The target is the DUF1844 domain-containing protein from Desulfovibrionales.

Target sequence: MTDEGKSGCGCGGARGDATPQMPQVTFSTFILSLASSALVQLGEVPDPDTGRISENLLMGKHTIDVLTMLQDKTRACIDDDERRLLDGILYELRMKYVVKAK

Starting nanobody, numbered sequentially along the chain: EVQLVESGGGVVQPGGSLRLSCAASGFTISFDPLYWYRQAAGIERELIASISPAGSTYYVDSVKGRFTISRDNSENTMYLQMNSLRAEDTGLYYCAALLYDEEEGRFSLYWGQGTLVTVSS

The predicted pose of the binder on its target:
Amino acid sequence: MTDEGKSGCGCGGARGDATPQMPQVTFSTFILSLASSALVQLGEVPDPDTGRISENLLMGKHTIDVLTMLQDKTRACIDDDERRLLDGILYELRMKYVVKAK
Amino acid sequence: EVQLVESGGGVVQPGGSLRLSCAASGFTISFDPLYWYRQAAGIERELIASISPAGSTYYVDSVKGRFTISRDNSENTMYLQMNSLRAEDTGLYYCAALLYDEEEGRFSLYWGQGTLVTVSS
């Protein structure tokens, strides 16, 4: 939990409740999507575009760096659940990257 | 609770058609890569079709042009339309999704229980 309070970050915004028809894009769904891409790039699951398990460690590292940048930029305004999720994602991806990079 | 449930399998003659469904609960399919696998007797599961979150699709050569993967986000369901079925298409068909398991703190492939397709010649 950050104690920067409400200053410096415009991450929130109360809008009226969205209708439930379409899946909502939230911070959590966005970072989960990036993490899924990293796992494809690290060769942990088949690439849905090629059907192959293949490693692109350069792209995998790049996607981890994107998530790291998001962690840094959002530190002041994400809630505890979002922070816990992002921390867990980065821990898993970094461990898998290290194993793959040998 | 996360679940994937396949349905629509059955017995069909060569040249026939079947439509498989993969109903998801406990998560929203629109943001995840989704996969169809096939397992013939005595063989390991093989990926046969996939769809990315952006809607890009992939098919193995043996089913390309005959099978169509699709996703209906409003019903939270993925489909596999199988046309021009052949004896070699016989097998157990699984759907799979790559999901974050909050209890384990890791991503895992989640699998359905499978639906059997038999193409009798």

All structures and outcomes here are computed predictions, untested by experiment.

The first design, P33W+S56T+E104R, is computed to be strongly unfavorable relative to the starting nanobody, which remains the parent sequence. In CDR1, binder P33 rests against target S36 and P48, whereas binder S56 only grazes the target and E104 has no stable partner. The variant cannot be placed reliably on the target. Tryptophan may be too large for the proline's space, but the three swaps cannot be judged separately.

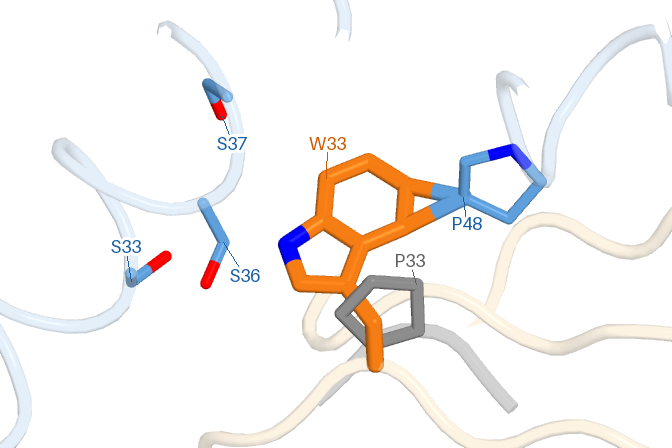
P33W beside target S33, S36, S37 and P48, with the old side chain in gray, the new one in orange and target residues in blue. Dashes in these pictures mark polar contacts in a single prediction; a bond that most other predictions lack is treated as absent in the text.

For S52L+S56Y+F107V, the computed result is strongly unfavorable. In the parent sequence, binder S52 lies against target P48, and F107 in CDR3 spreads across the target's helical residues L32, A35, L39 and E92. No convincing complex emerges after the swaps. Valine could underfill this largely nonpolar patch, or the larger CDR2 side chains could crowd the target loop.

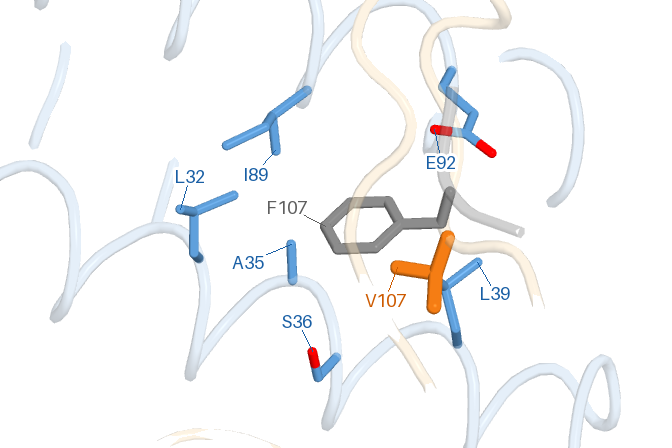
F107V, overlaid on the earlier design's pose, with target L32, A35, L39 and E92.

Y100V is computed to be unfavorable. The binder's tyrosine reaches target L32, L85 and I89, a hydrophobic group well suited to an aromatic ring. With valine, the binding geometry becomes uncertain, plausibly because so short a side chain cannot span these residues.

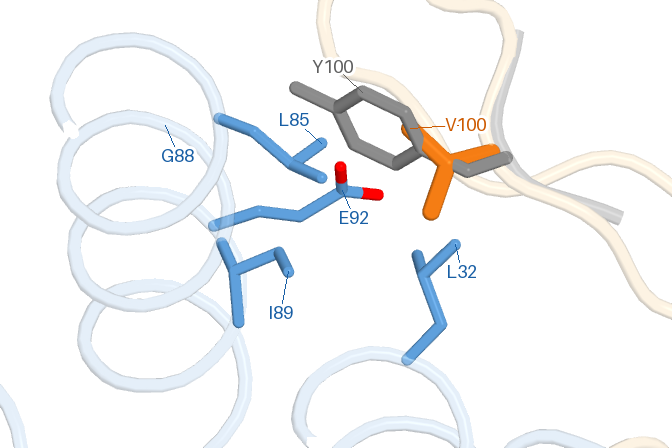
Y100V among target L32, L85, G88, I89 and E92.

L99G+D101S+F107L is computed to be strongly favorable and becomes the parent sequence. Binder L107 trades the phenylalanine's contact with target L32 for one with L93, and its backbone now hydrogen bonds to target K96 as well as E92. Binder positions 99 and 101 have no lasting target contact before or after, so any effect of theirs is probably on the shape of CDR3.

Elsewhere, binder D32 and S56 gain hydrogen bonds to target S36 and D49, respectively, while binder Y35 loses contact with target P48, and binder Y100 with target L32. This design alone cannot show which swap matters most.

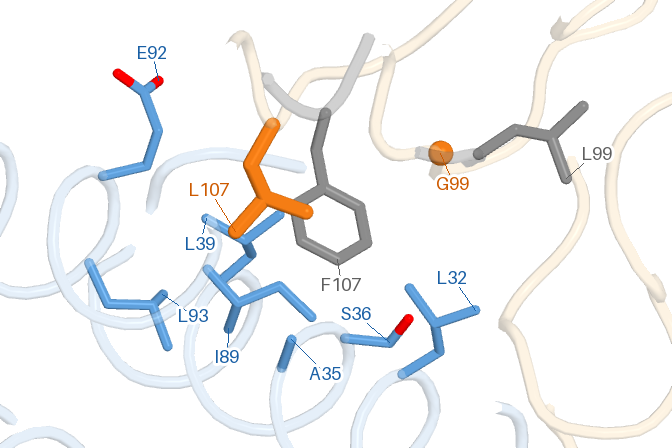
F107L and L99G, with target L32, A35, L39, E92 and L93.

The reversal L107F comes out as neutral in the computation, so leucine stays. Phenylalanine regains target L32 and gives up target L93 and the backbone bond to K96. Since either residue serves here, the preceding gain probably owes more to L99G, D101S or both.

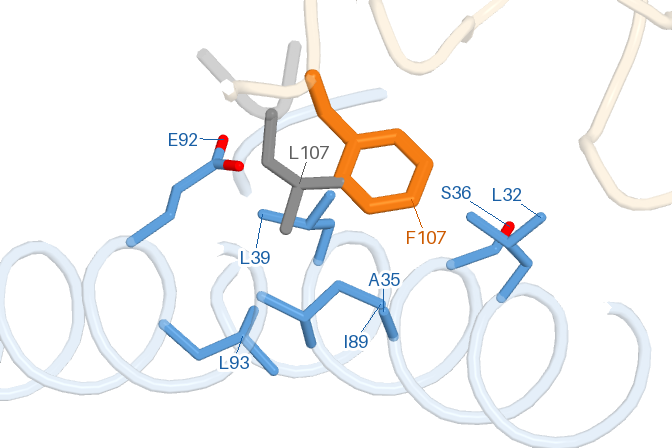
L107F near target L32, A35, L39, E92 and L93.

The computed effect of Y35I is strongly unfavorable. Binder Y35 in CDR1 both leans on target P46 and hydrogen bonds to its backbone, and the variant has no dependable placement. Isoleucine is shorter and has no hydroxyl, which suggests that this target loop needs reach and a polar tip along with nonpolar surface.

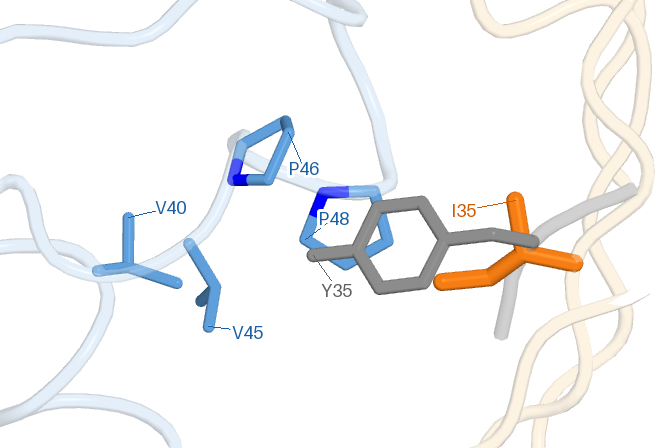
Y35I beside target V40, V45, P46 and P48.

Together, S30I+L98N+L109K are computed to be highly unfavorable. Binder L98 normally covers target S36, L39 and V45, binder L109 also meets V45, and binder S30 touches target P23. The new contacts cannot be modelled with confidence. Putting an amide and a charge against a hydrophobic patch is a likely cause, although S30I may contribute.

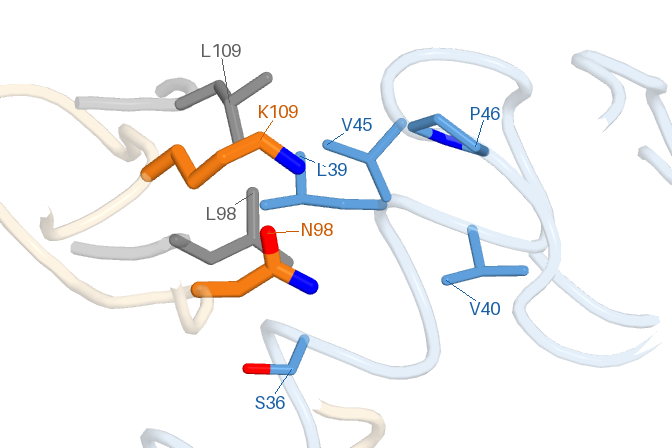
L98N and L109K with target S36, L39, V40, V45 and P46.

D32A makes no clear computed difference and is not kept. The binder's aspartate hydrogen bonds to target S36, while alanine finds no regular partner. A few other contacts also lapse, including a salt bridge from binder E102 to target R84. The bond to S36 may be worth little overall, since an aspartate must shed water to form it.

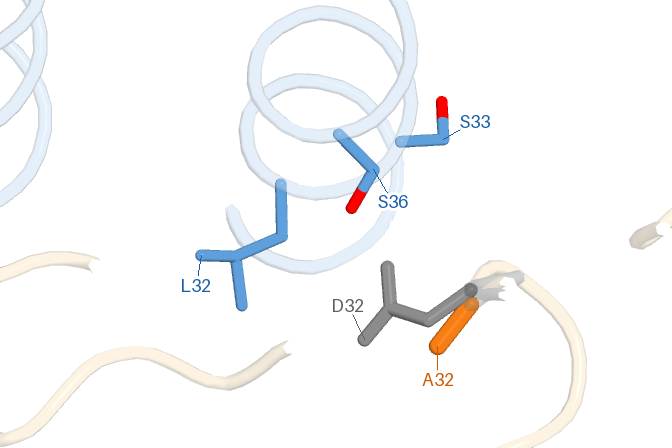
Binder swap D32A opposite target L32, S33 and S36.

G105S is computed to be neutral, leaving the parent sequence unchanged. Glycine and serine alike only skim target E92, so this CDR3 position seems to have room for a small side chain without gaining anything from it.

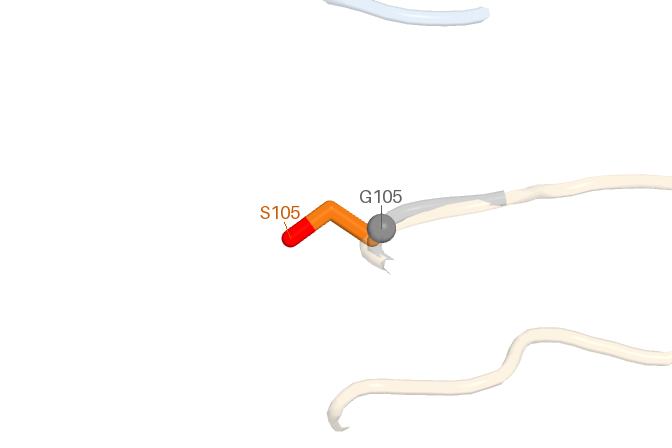
G105S, with no target residue near enough to be drawn.

With T28Y, the computed outcome is unfavorable. Binder T28 touches only target P23, whereas tyrosine lies along P23, Q24, V25 and T29 and hydrogen bonds to the backbone of the first three. Meanwhile, binder S30 and F31 both lose their hold on target P23. The ring may displace its neighbors, a reminder that extra contacts at one position need not improve the whole interface.

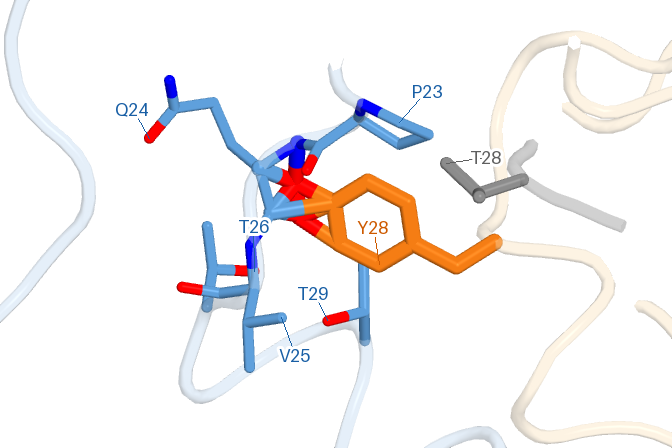
T28Y alongside target P23, Q24, V25, T26 and T29.

L107M is computed to be an unfavorable swap. Methionine keeps the contact with target L39 and the backbone bond to E92, but loses leucine's packing against target A35, E92 and L93 and the bond to K96. Being hydrophobic is apparently not enough here, and a flexible, unbranched chain may fill the site less snugly.

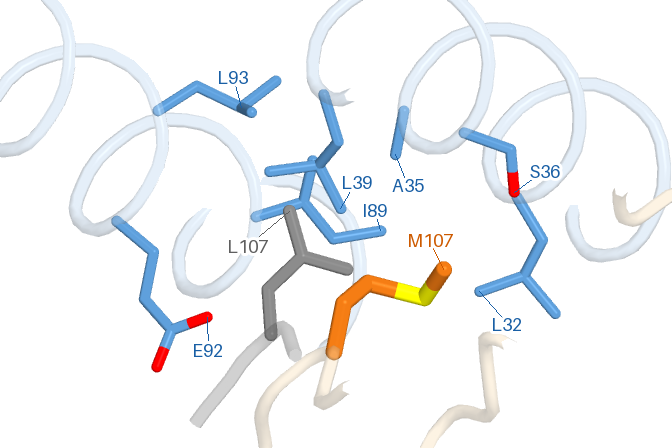
L107M among target A35, L39, I89, E92 and L93.

For G99I, the computation gives a strongly unfavorable result. Neither residue holds a contact with the target, yet binder L107 loses its packing against target E92 and L93, and binder S56 loses its bond to target D49. A new contact between binder R106 and target E92 does not compensate. Glycine may permit a CDR3 shape that bulky residues obstruct, which would fit the earlier gain in the design containing L99G.

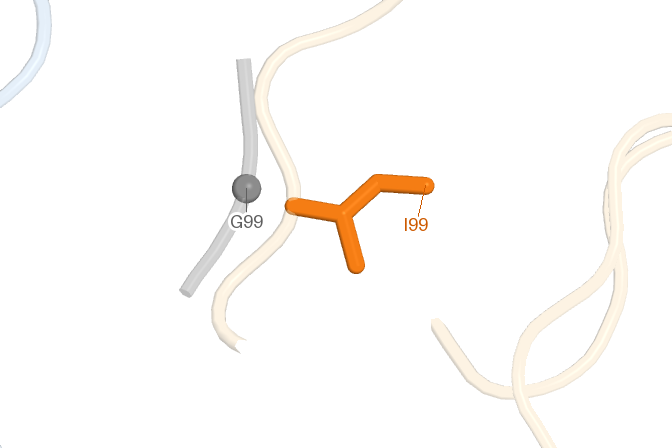
G99I, with no target residue within drawing range.

S108G is computed to be favorable and joins the parent sequence. The serine has no persistent target contact and the glycine merely brushes target L39, but binder E102 now packs against target R84. Direct contact at the swapped position explains little, so the benefit may come from greater backbone freedom next to binder L107.

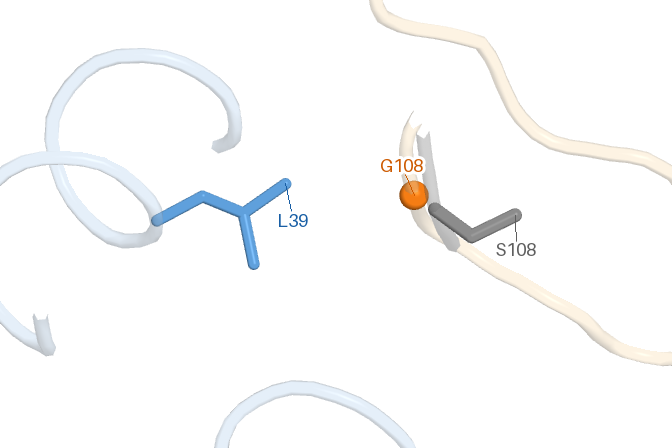
S108G near target L39.

Y35M proves strongly unfavorable in the computation. Methionine keeps neither the tyrosine's packing nor its hydrogen bond at target P46. The losses spread: binder L47 leaves P46, and the bonds from binder D32 to target S36 and from the binder L107 backbone to target E92 disappear. As with isoleucine, a nonpolar chain seems a poor substitute for a ring bearing a hydroxyl.

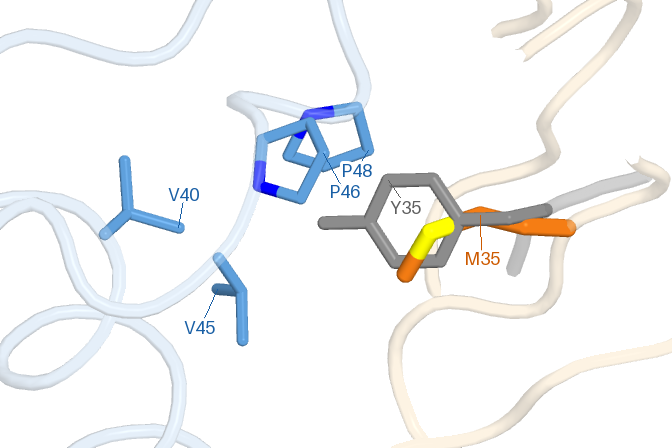
Y35M beside target V40, V45, P46 and P48.

D32A, now made in the parent sequence containing G108, is computed to be favorable and is carried forward. Alanine gives up the hydrogen bond to target S36 and scarcely touches it, but binder P33 settles against that serine and binder Y100 gains target I89. Removing the charge may allow closer packing nearby. The same swap was neutral before S108G, so its value appears to depend on the surrounding sequence.

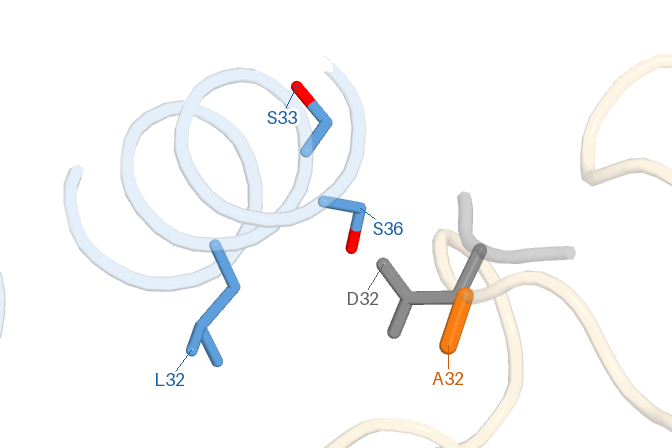
Binder swap D32A with target L32, S33 and S36.

In this background, L107F is computed to be unfavorable. Phenylalanine meets the same target residues as leucine, namely A35, L39, I89, E92 and L93, but lacks the backbone bond to K96. Unlike in the earlier, neutral design, it gains no contact with target L32, which may leave that loss uncompensated.

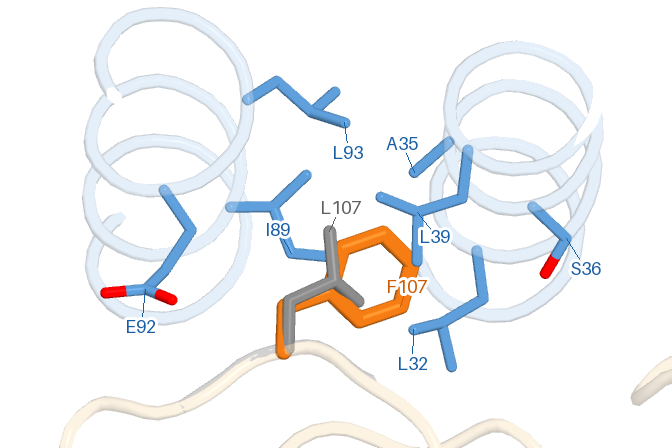
L107F among target A35, L39, I89, E92 and L93.

The computed effect of S56D is about neutral, and serine is retained. A hydrogen bond to target D49 gives way to two negative charges close together. That would normally be a penalty, so the contacts do not explain the result, though water may screen the charges.

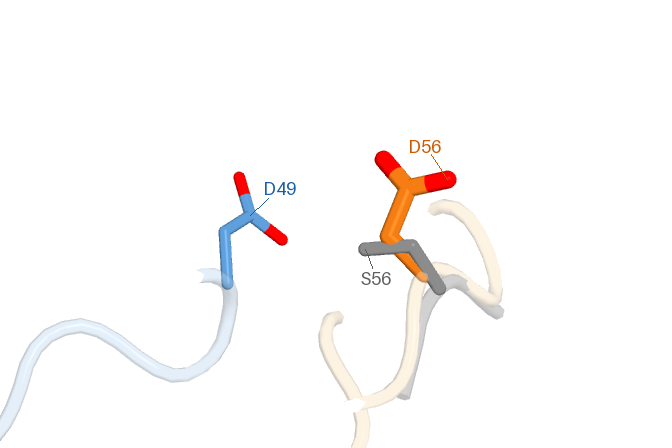
S56D next to target D49.

L107W is computed to be strongly unfavorable. Tryptophan reaches target L32 and S36, but loses target L93 and the backbone bond to K96. Binder P33 also comes away from target S36, and binder Y100 from target G88 and I89. The large ring probably fits only by pushing other parts of the binder aside.

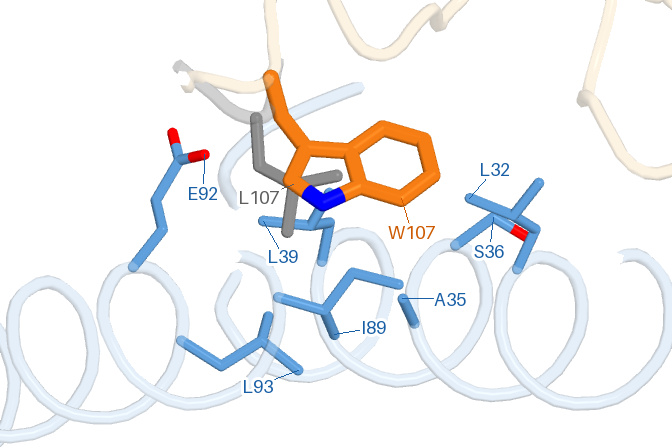
L107W with target L32, S36, L39, I89, E92 and L93.

The best design overall carries D32A+L99G+D101S+F107L+S108G. It is computed to be far more favorable than the start, and its interface is predicted with confidence.

Final sequence: EVQLVESGGGVVQPGGSLRLSCAASGFTISFAPLYWYRQAAGIERELIASISPAGSTYYVDSVKGRFTISRDNSENTMYLQMNSLRAEDTGLYYCAALGYSEEEGRLGLYWGQGTLVTVSS

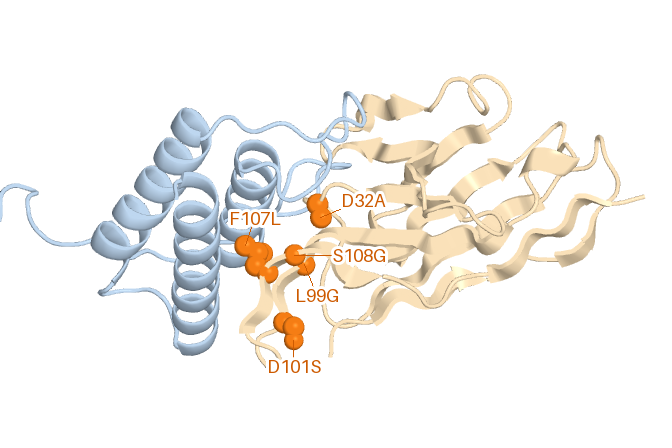
The final complex, with the target in pale blue, the binder in pale orange and the side chains that differ from the start as orange spheres.

Against this target, the predictions favor a binder that covers the helices with well-fitted hydrophobic side chains. Binder L107 sits among target A35, L39, I89 and L93 while its backbone bonds to E92 and K96. Phenylalanine there is at best equal, and methionine and tryptophan fare worse. Binder Y100 covers target L85, G88 and I89, binder L98 and L109 share target V45, and binder F31 meets target V25, T29 and S33. Binder E102 adds a salt bridge to target R84.

On the target loop from P46 to G51, the predictions favor tyrosine at binder position 35, bonded to the backbone of target P46. The binder's compact P33, S50 and S52 gather around target P48, with binder L47 and Y58 also lining the loop. Residues with little direct contact matter too: the best design has glycine at binder positions 99 and 108 and, alongside them, alanine at 32.

The predictions argue against bulk at binder positions 28 and 99, and against replacing Y35 or Y100 with a smaller nonpolar residue. Enlarging P33 or S52 and making L98 or L109 polar also look risky, though those swaps appear only in combinations.